Sequence changes in a minibinder against a bacterial plasmid stabilization protein

The target was a bacterial plasmid stabilization protein.

Target sequence: MYRIIIKKRAKKFIDKLPKQEKLRLVTAIEELPNGSDIKKMKGHDDLMRLRVGDYRVVYTVDNGELIVLVIDAGNRGEIYNRY

Starting binder sequence: PPFTPEQIEGRNNRLRERLKKAETIDQIVDSIYLNLVALYDDSEIDEFINNPVVQEFLKGKSKEDREEILRKLREKVKKFQ

Co-folded model of the target and the binder:
Amino acid sequence: MYRIIIKKRAKKFIDKLPKQEKLRLVTAIEELPNGSDIKKMKGHDDLMRLRVGDYRVVYTVDNGELIVLVIDAGNRGEIYNRY
Amino acid sequence: PPFTPEQIEGRNNRLRERLKKAETIDQIVDSIYLNLVALYDDSEIDEFINNPVVQEFLKGKSKEDREEILRKLREKVKKFQ
């Protein structure tokens, strides 16, 4: 079973979402490393991106320790500009 | 809008399934915290601990394990303040 660890930048974004969006986003995050709308982030070694509607979640997967580390979250434009 | 009963039950069922698979205190804590993040604010940790799945699960644990789980859960919440 993968542990899902949410880092501070991602947590700050999640915490400011309306209730229904927060539930939707966290439920999608819980399915990691599985799920749909997942891509590798070109130019960033080992970074993955999850798409949930207009939101993007940046994460890494450690298959040895079974850890998904959720590094960042934002809307489409925020993540595009940052990465 | 407020959560529907179906949304709350869905999250509680997900938590129950993760807790069945959890083998370590850290896996337990991370599973509980993820459900807290989905449904609550960190400031509501005491209301979250009263979640029926959490309470049912903790009731089946030794006193030592309950205390360690709750200590680590509060520590995780505090880390973001």

All structures and outcomes were computed rather than measured, with each mutation's effect inferred from the interface score of a structure prediction model.

Step 1 introduced F48→M in the binder's third helix, and the variant came out ahead of the starting design in the prediction. Neither side chain made lasting contact with the target, so local contacts did not explain the gain, although binder F80 newly rested against target K7. M48 was carried forward.

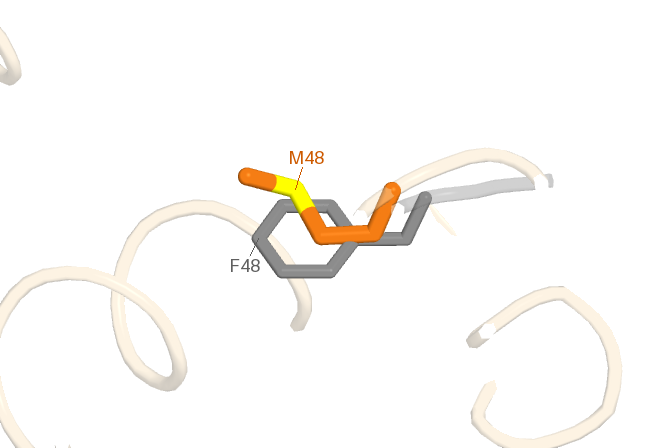
F48→M, with the old side chain in gray and the new one in orange; target residues, otherwise blue, are too distant to be drawn. Throughout, dashed lines are the polar contacts of just the one model drawn; only those that persist from model to model count as bonds in the text.

Step 2 added P1→N and F80→L, which together were superior by the score to the best design so far. At the binder's N-terminus, P1 had lain against target Q20 and hydrogen-bonded to it through the backbone, whereas N1 made no persistent contact. In the fifth helix, F80 had touched target K7, K8 and K11, and the smaller leucine kept only K8. The lost contacts thus appeared dispensable, though neither mutation could be credited alone. Both were retained.

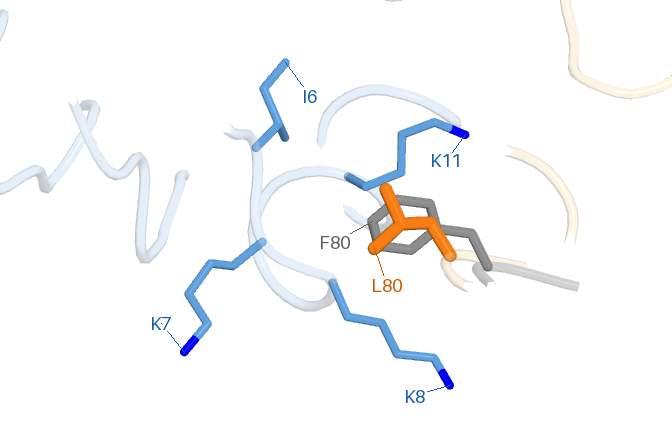
F80→L, shown with target I6, K7, K8 and K11.

In step 3, R18→K with A38→L came out far behind, and was discarded. The variant could not be placed reliably on the target. R18, in the binder's first helix, had contacted target M1, hydrogen-bonded to the backbone of Y2 and formed a salt bridge with E30. Lysine keeps the charge but lacks the broad guanidinium group that can engage several partners at once. A38, in the second helix, had sat against target V26, where leucine may have been too large.

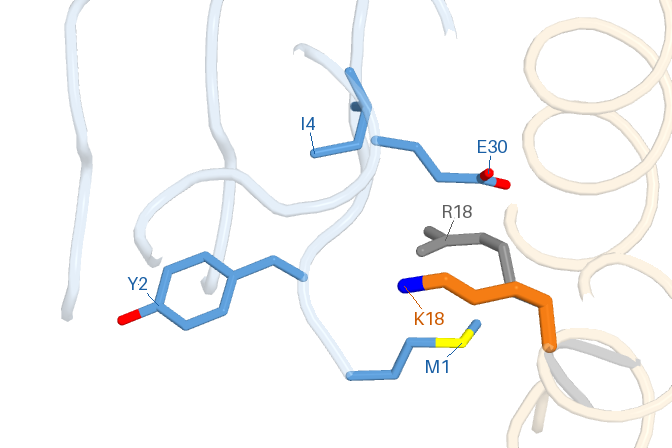
R18→K, overlaid on the earlier design's pose, with target M1, Y2, I4 and E30.

Step 4 combined Q7→M and D41→E and was markedly inferior by the score. No dependable binding mode emerged. Q7, in the first helix, had hydrogen-bonded to target Q20 while leaning on L23, and methionine has no amide to preserve that bond. Binder loop residue D41 had only grazed target K22 in the best design so far. Loss of the glutamine was therefore a plausible cause, though not an isolated one.

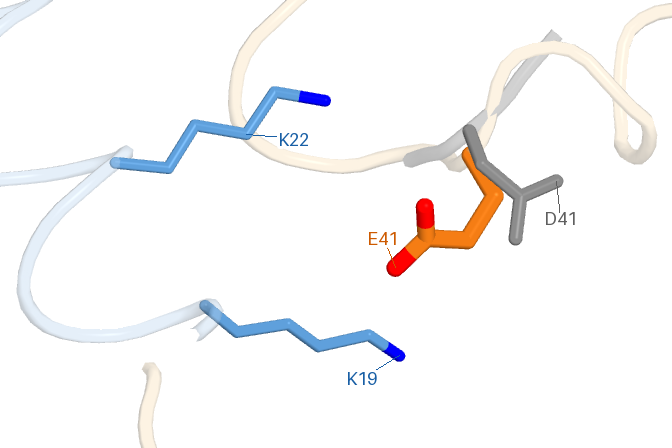
D41→E, shown with target K19 and K22.

The single mutation Q55→R, in step 5, left the design behind in the prediction. Neither residue at this fourth-helix position engaged the target consistently, and the contacts offered no explanation. Q55 was kept.

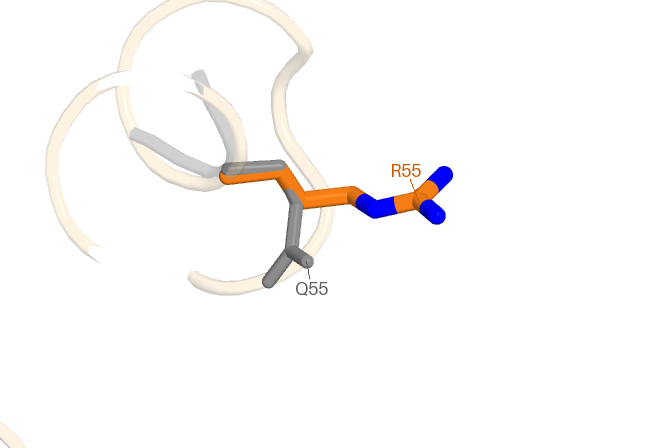
Q55→R, with no target residue near enough to be drawn.

With K79→E and L80→A, step 6 was about level by the score, and the best design so far stood. Binder position 79 only brushed target K8 with either charge. A80 lay against target K11, where L80 had met K8, and binder D26 gained contact with target R3. This end of the fifth helix seemed tolerant of substitution, and placing an acid near the target's lysines produced no salt bridge.

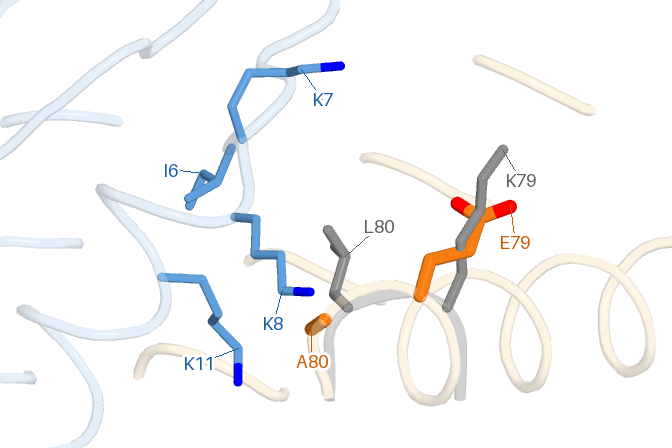
L80→A and K79→E, shown with target I6, K7, K8 and K11.

Step 7 made only D42→T, and the variant fell far behind. D42, in the loop after the second helix, had formed a salt bridge with target K11 despite lying near the like-charged target D15. Neutral threonine scarcely reached K11, and binder V37 also lost its contact with that lysine, although L80 gained one. The charge pair with K11 apparently outweighed any repulsion from D15, and the aspartate stayed.

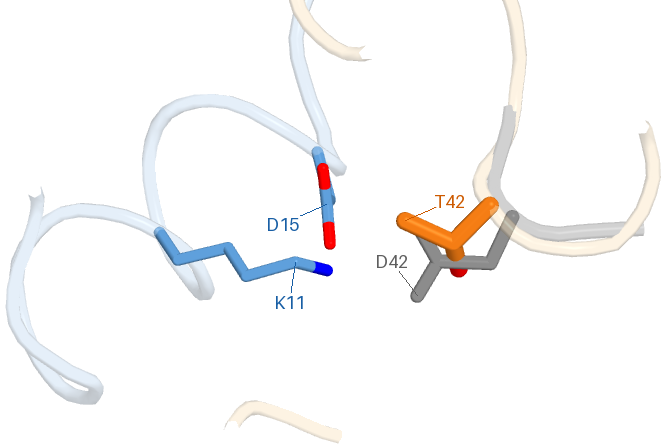
D42→T, shown with target K11 and D15.

Step 8 paired R18→M with Y40→Q and proved greatly inferior by the score. The prediction did not settle on a trustworthy complex. Methionine could supply neither the salt bridge that R18 had made with target E30 nor its hydrogen bond to the Y2 backbone. Binder loop residue Y40 had bonded to target K22 through its main chain, which glutamine could in principle also do, so the arginine seemed the more likely loss.

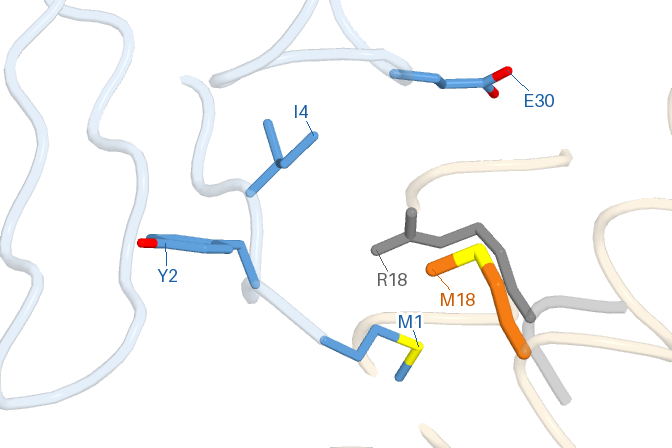
R18→M, shown with target M1, Y2, I4 and E30.

R14→N and L34→M, tested in step 9, came out far behind the best design so far. The binder's placement became uncertain. R14, in the first helix, had lain across target T27 and paired with E31, a reach and charge that asparagine lacks. L34, in the second helix, had nestled against target I4, I6 and E30, where the more flexible methionine may have fitted less well. The two effects could not be separated.

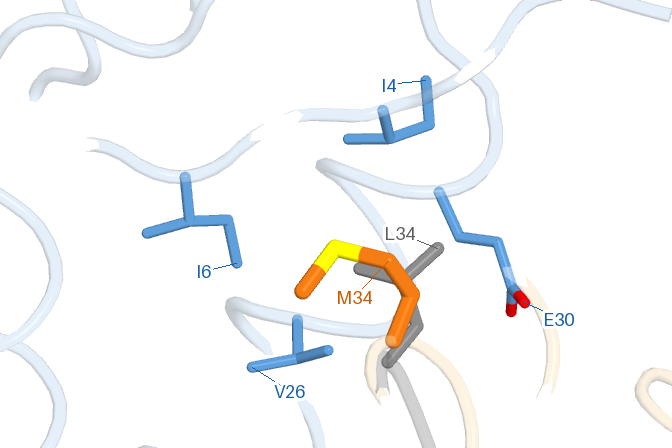
L34→M, overlaid on the earlier design's pose, with target I4, I6, V26 and E30.

In step 10, A38→E and Q81→G gave a design that was much inferior by the score. No reliable arrangement of the chains was found. The binder's terminal Q81 had made only glancing contact with target K8, whereas A38 had directly faced target V26. A larger, charged side chain against that nonpolar residue was the more probable difficulty.

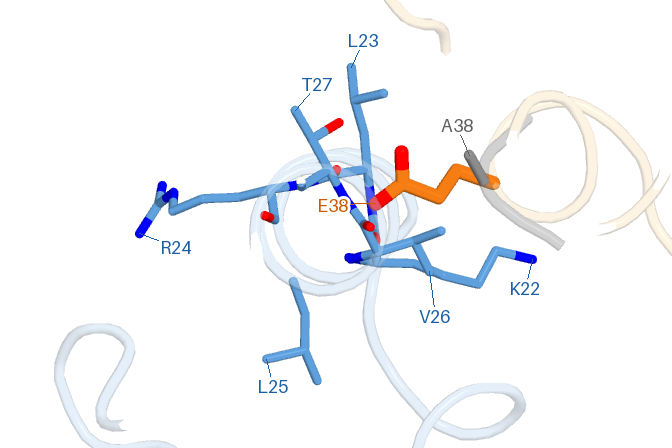
A38→E, overlaid on the earlier design's pose, with target residues K22 through T27.

Step 11 brought together Q7→K and A38→Y, and the pair trailed by a wide margin in the prediction. The complex was again poorly defined. Lysine replaced the amide that had bonded to target Q20, and tyrosine put an aromatic ring where a methyl group had met target V26. Leucine, glutamate and tyrosine at binder position 38 had all accompanied large losses, consistent with limited room, although none was tested alone.

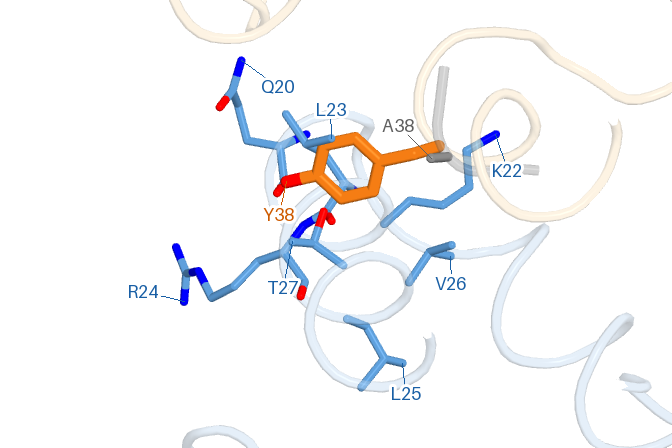
A38→Y, overlaid on the earlier design's pose, with target Q20 and K22 through T27.

Step 12, comprising N1→G and R18→F, was far inferior by the score. The binder had no well-supported position on the target. N1 had held no lasting contact to lose, while phenylalanine could not reproduce the polar bonds from R18 to target Y2 and E30. This suggested that bulk alone was no substitute for the arginine.

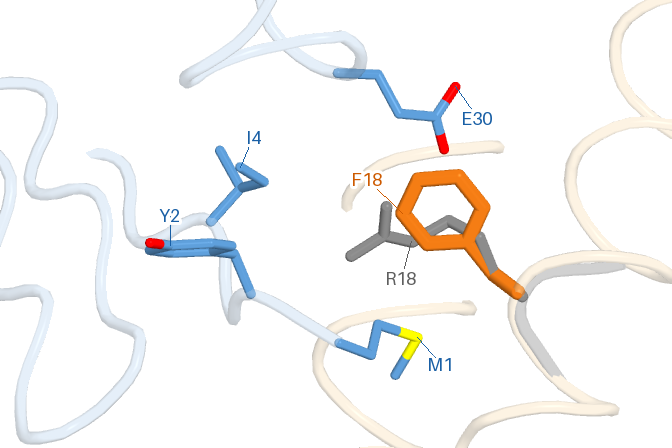
R18→F, overlaid on the earlier design's pose, with target M1, Y2, I4 and E30.

In step 13, N1→G was combined with D30→E, and the design came out behind. G1 lightly touched target K19 and Q20. D30, in the binder's second helix, had formed a salt bridge with R3 on the target's strand, and the glutamate still touched R3 but no longer made that bridge. Because the charge was unchanged, the extra methylene may have misplaced the carboxylate, though G1 could also have contributed. Neither mutation was kept.

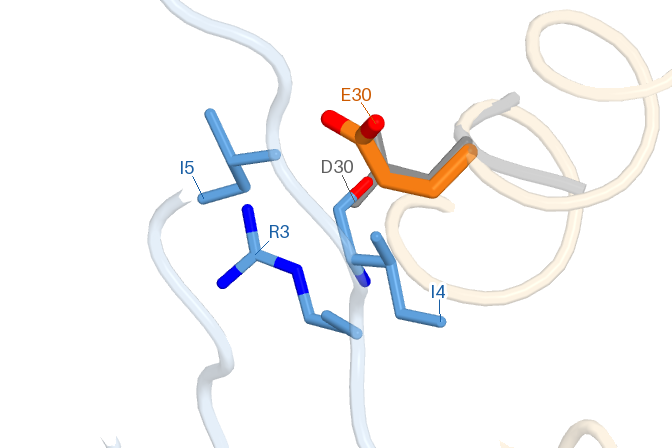
D30→E, shown with target R3, I4 and I5.

Q7→H and L34→E put the design of step 14 far behind in the prediction. No credible binding geometry was obtained. Glutamate brought a charge to the site where L34 had covered the hydrophobic target residues I4 and I6, beside the acidic target E30, so both charge burial and repulsion were plausible penalties. Histidine may also have failed to match the hydrogen bond from Q7 to target Q20.

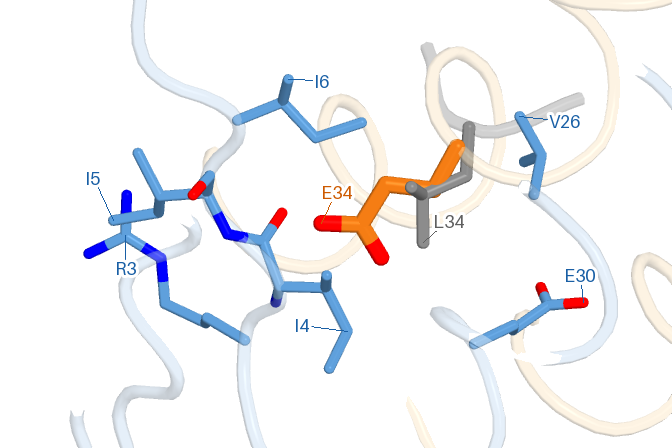
L34→E, overlaid on the earlier design's pose, with target R3 through I6, V26 and E30.

Step 15 tested R11→K alone, and the result was sharply inferior by the score. The binder could no longer be positioned with confidence. From the first helix, R11 had rested on target L23, hydrogen-bonded to T27 and formed a salt bridge with E30, spanning successive turns of the target helix. Since lysine preserved the positive charge, the result implied a need for the reach and hydrogen-bonding geometry of arginine itself.

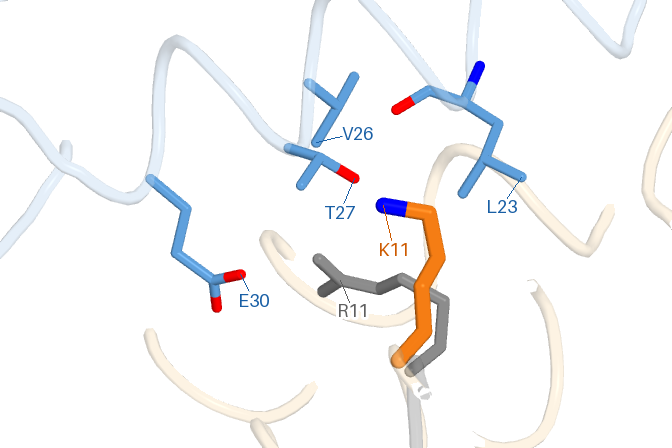
R11→K, overlaid on the earlier design's pose, with target L23, V26, T27 and E30.

In step 16, R18→K together with D30→S came out far behind. The modelled complex was unreliable. Serine removed the charge that had paired with target R3, and lysine probably could not maintain the arginine's links to target M1, Y2 and E30. Every replacement of R18 had coincided with a large loss, whatever the accompanying mutation, which pointed to its importance without isolating it.

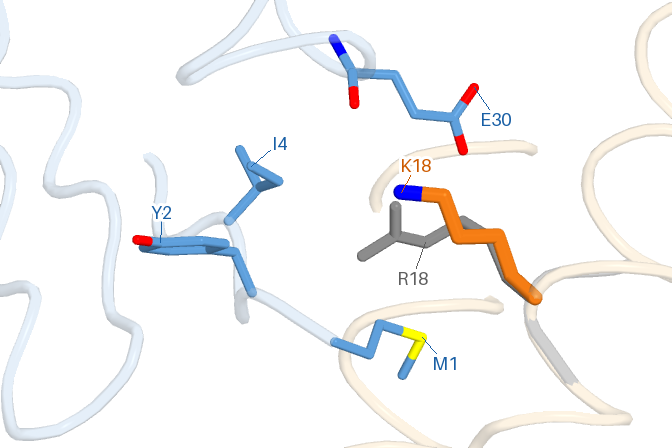
R18→K, superimposed on the earlier design's pose, beside target M1, Y2, I4 and E30.

Step 17 joined D30→S to D42→T and was greatly inferior to the best design so far by the score. The salt bridges to target R3 and K11 both disappeared. S30 still lay against R3 and hydrogen-bonded to the backbone of target I4, while T42 only skimmed K11. Binder R18 and Q27 gained hydrogen bonds to the target backbone at E30 and M1, respectively, and binder D26 met R3. These additions evidently did not compensate. Because D42→T had caused a large loss alone, the part played by S30 remained unclear.

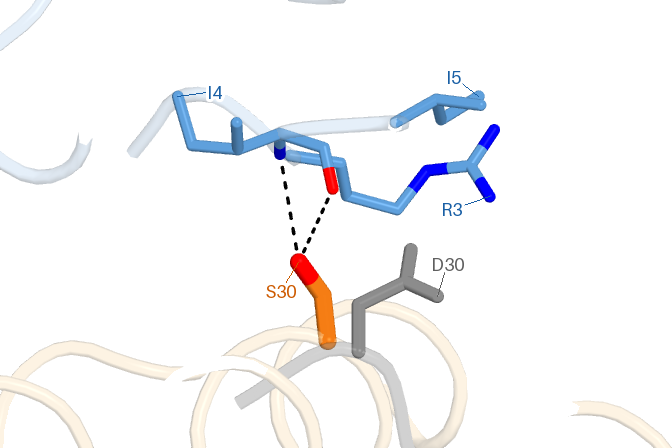
D30→S, shown with target R3, I4 and I5.

With Q27→I and D42→W, step 18 came out behind, and neither mutation was adopted. I27, in the second helix, kept the glutamine's contacts with target M1 and R3. W42 gave up the salt bridge and made only marginal contact with target K11 and D15. Binder R18 also lost its packing and salt bridge with target E30, while binder D26 gained contact with R3. The result fitted a preference for aspartate at position 42, but the contacts did not explain why the loss was smaller than with threonine.

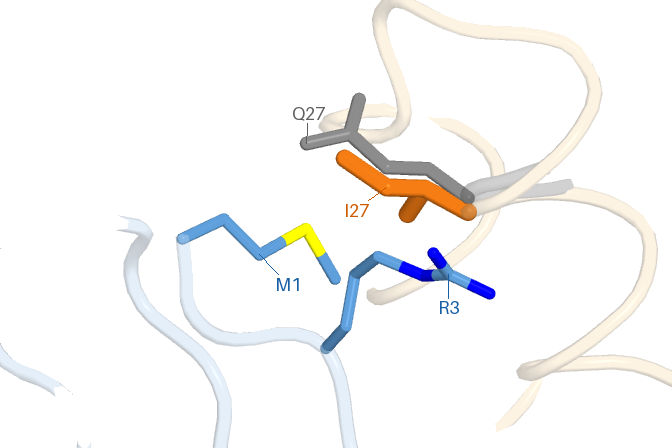
Q27→I, shown with target M1 and R3.

Step 19 introduced F3→P and G10→E, and the variant was superior by the score. F3, in the binder's N-terminal loop, had lain against target K19 and L23, whereas proline only brushed these residues and Q20. Position 10, in the first helix, had no sustained target contact before or after. The contacts at these sites did not account for the gain. Proline may have stiffened the loop, or replacing glycine may have steadied the helix bearing R11, R14 and R18, but neither mutation was tested alone. Both were kept.

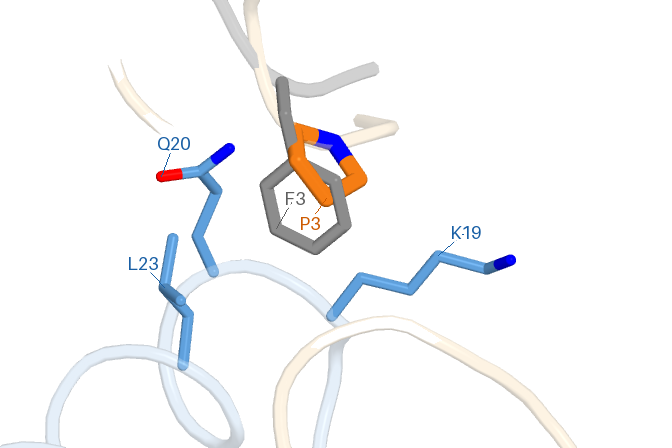
F3→P, shown with target K19, Q20 and L23.

The best design overall was that of step 19, which carried P1→N, F3→P, G10→E, F48→M and F80→L. It came out far ahead of the starting design, and its interface was predicted with confidence.

Final binder sequence: NPPTPEQIEERNNRLRERLKKAETIDQIVDSIYLNLVALYDDSEIDEMINNPVVQEFLKGKSKEDREEILRKLREKVKKLQ

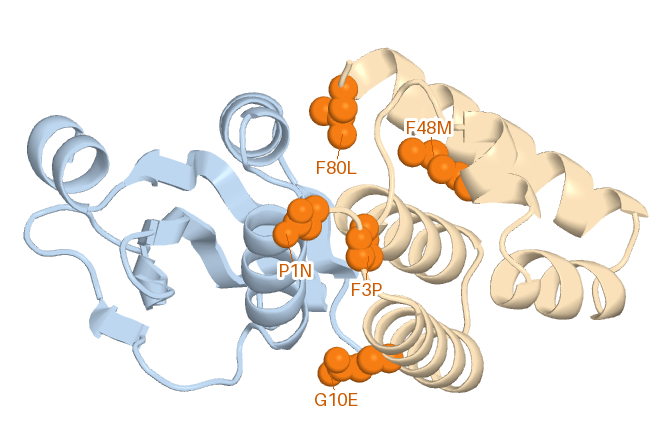
The whole final complex, with the target in pale blue, the binder in pale orange and the side chains that differ from the start as orange spheres.

Taken together, the predictions favored arginines at binder positions 11, 14 and 18, facing the target helix from L23 to E31 and the target's N-terminus. The evidence was direct for R11, where even lysine was not tolerated, and came from paired mutations for the others. In the final complex, R11 and R14 formed salt bridges with target E30, and R14 also with E31, while R18 lay against M1 and E30 and bonded to the Y2 backbone. The predictions also favored aspartate at position 42, opposite target K11, and less certainly at position 30, opposite target R3. Paired mutations further suggested glutamine at position 7 for target Q20, leucine at position 34 for the hydrophobic patch of I4, I6 and V26, and a small alanine at position 38 against V26.

The changes to avoid, by the same predictions, were replacing those arginines, neutralizing those aspartates or lengthening D30, bringing charge into the hydrophobic patch, and enlarging position 38. The gains came from mutations at the edge of the interface or away from it, with the central side chains left in place.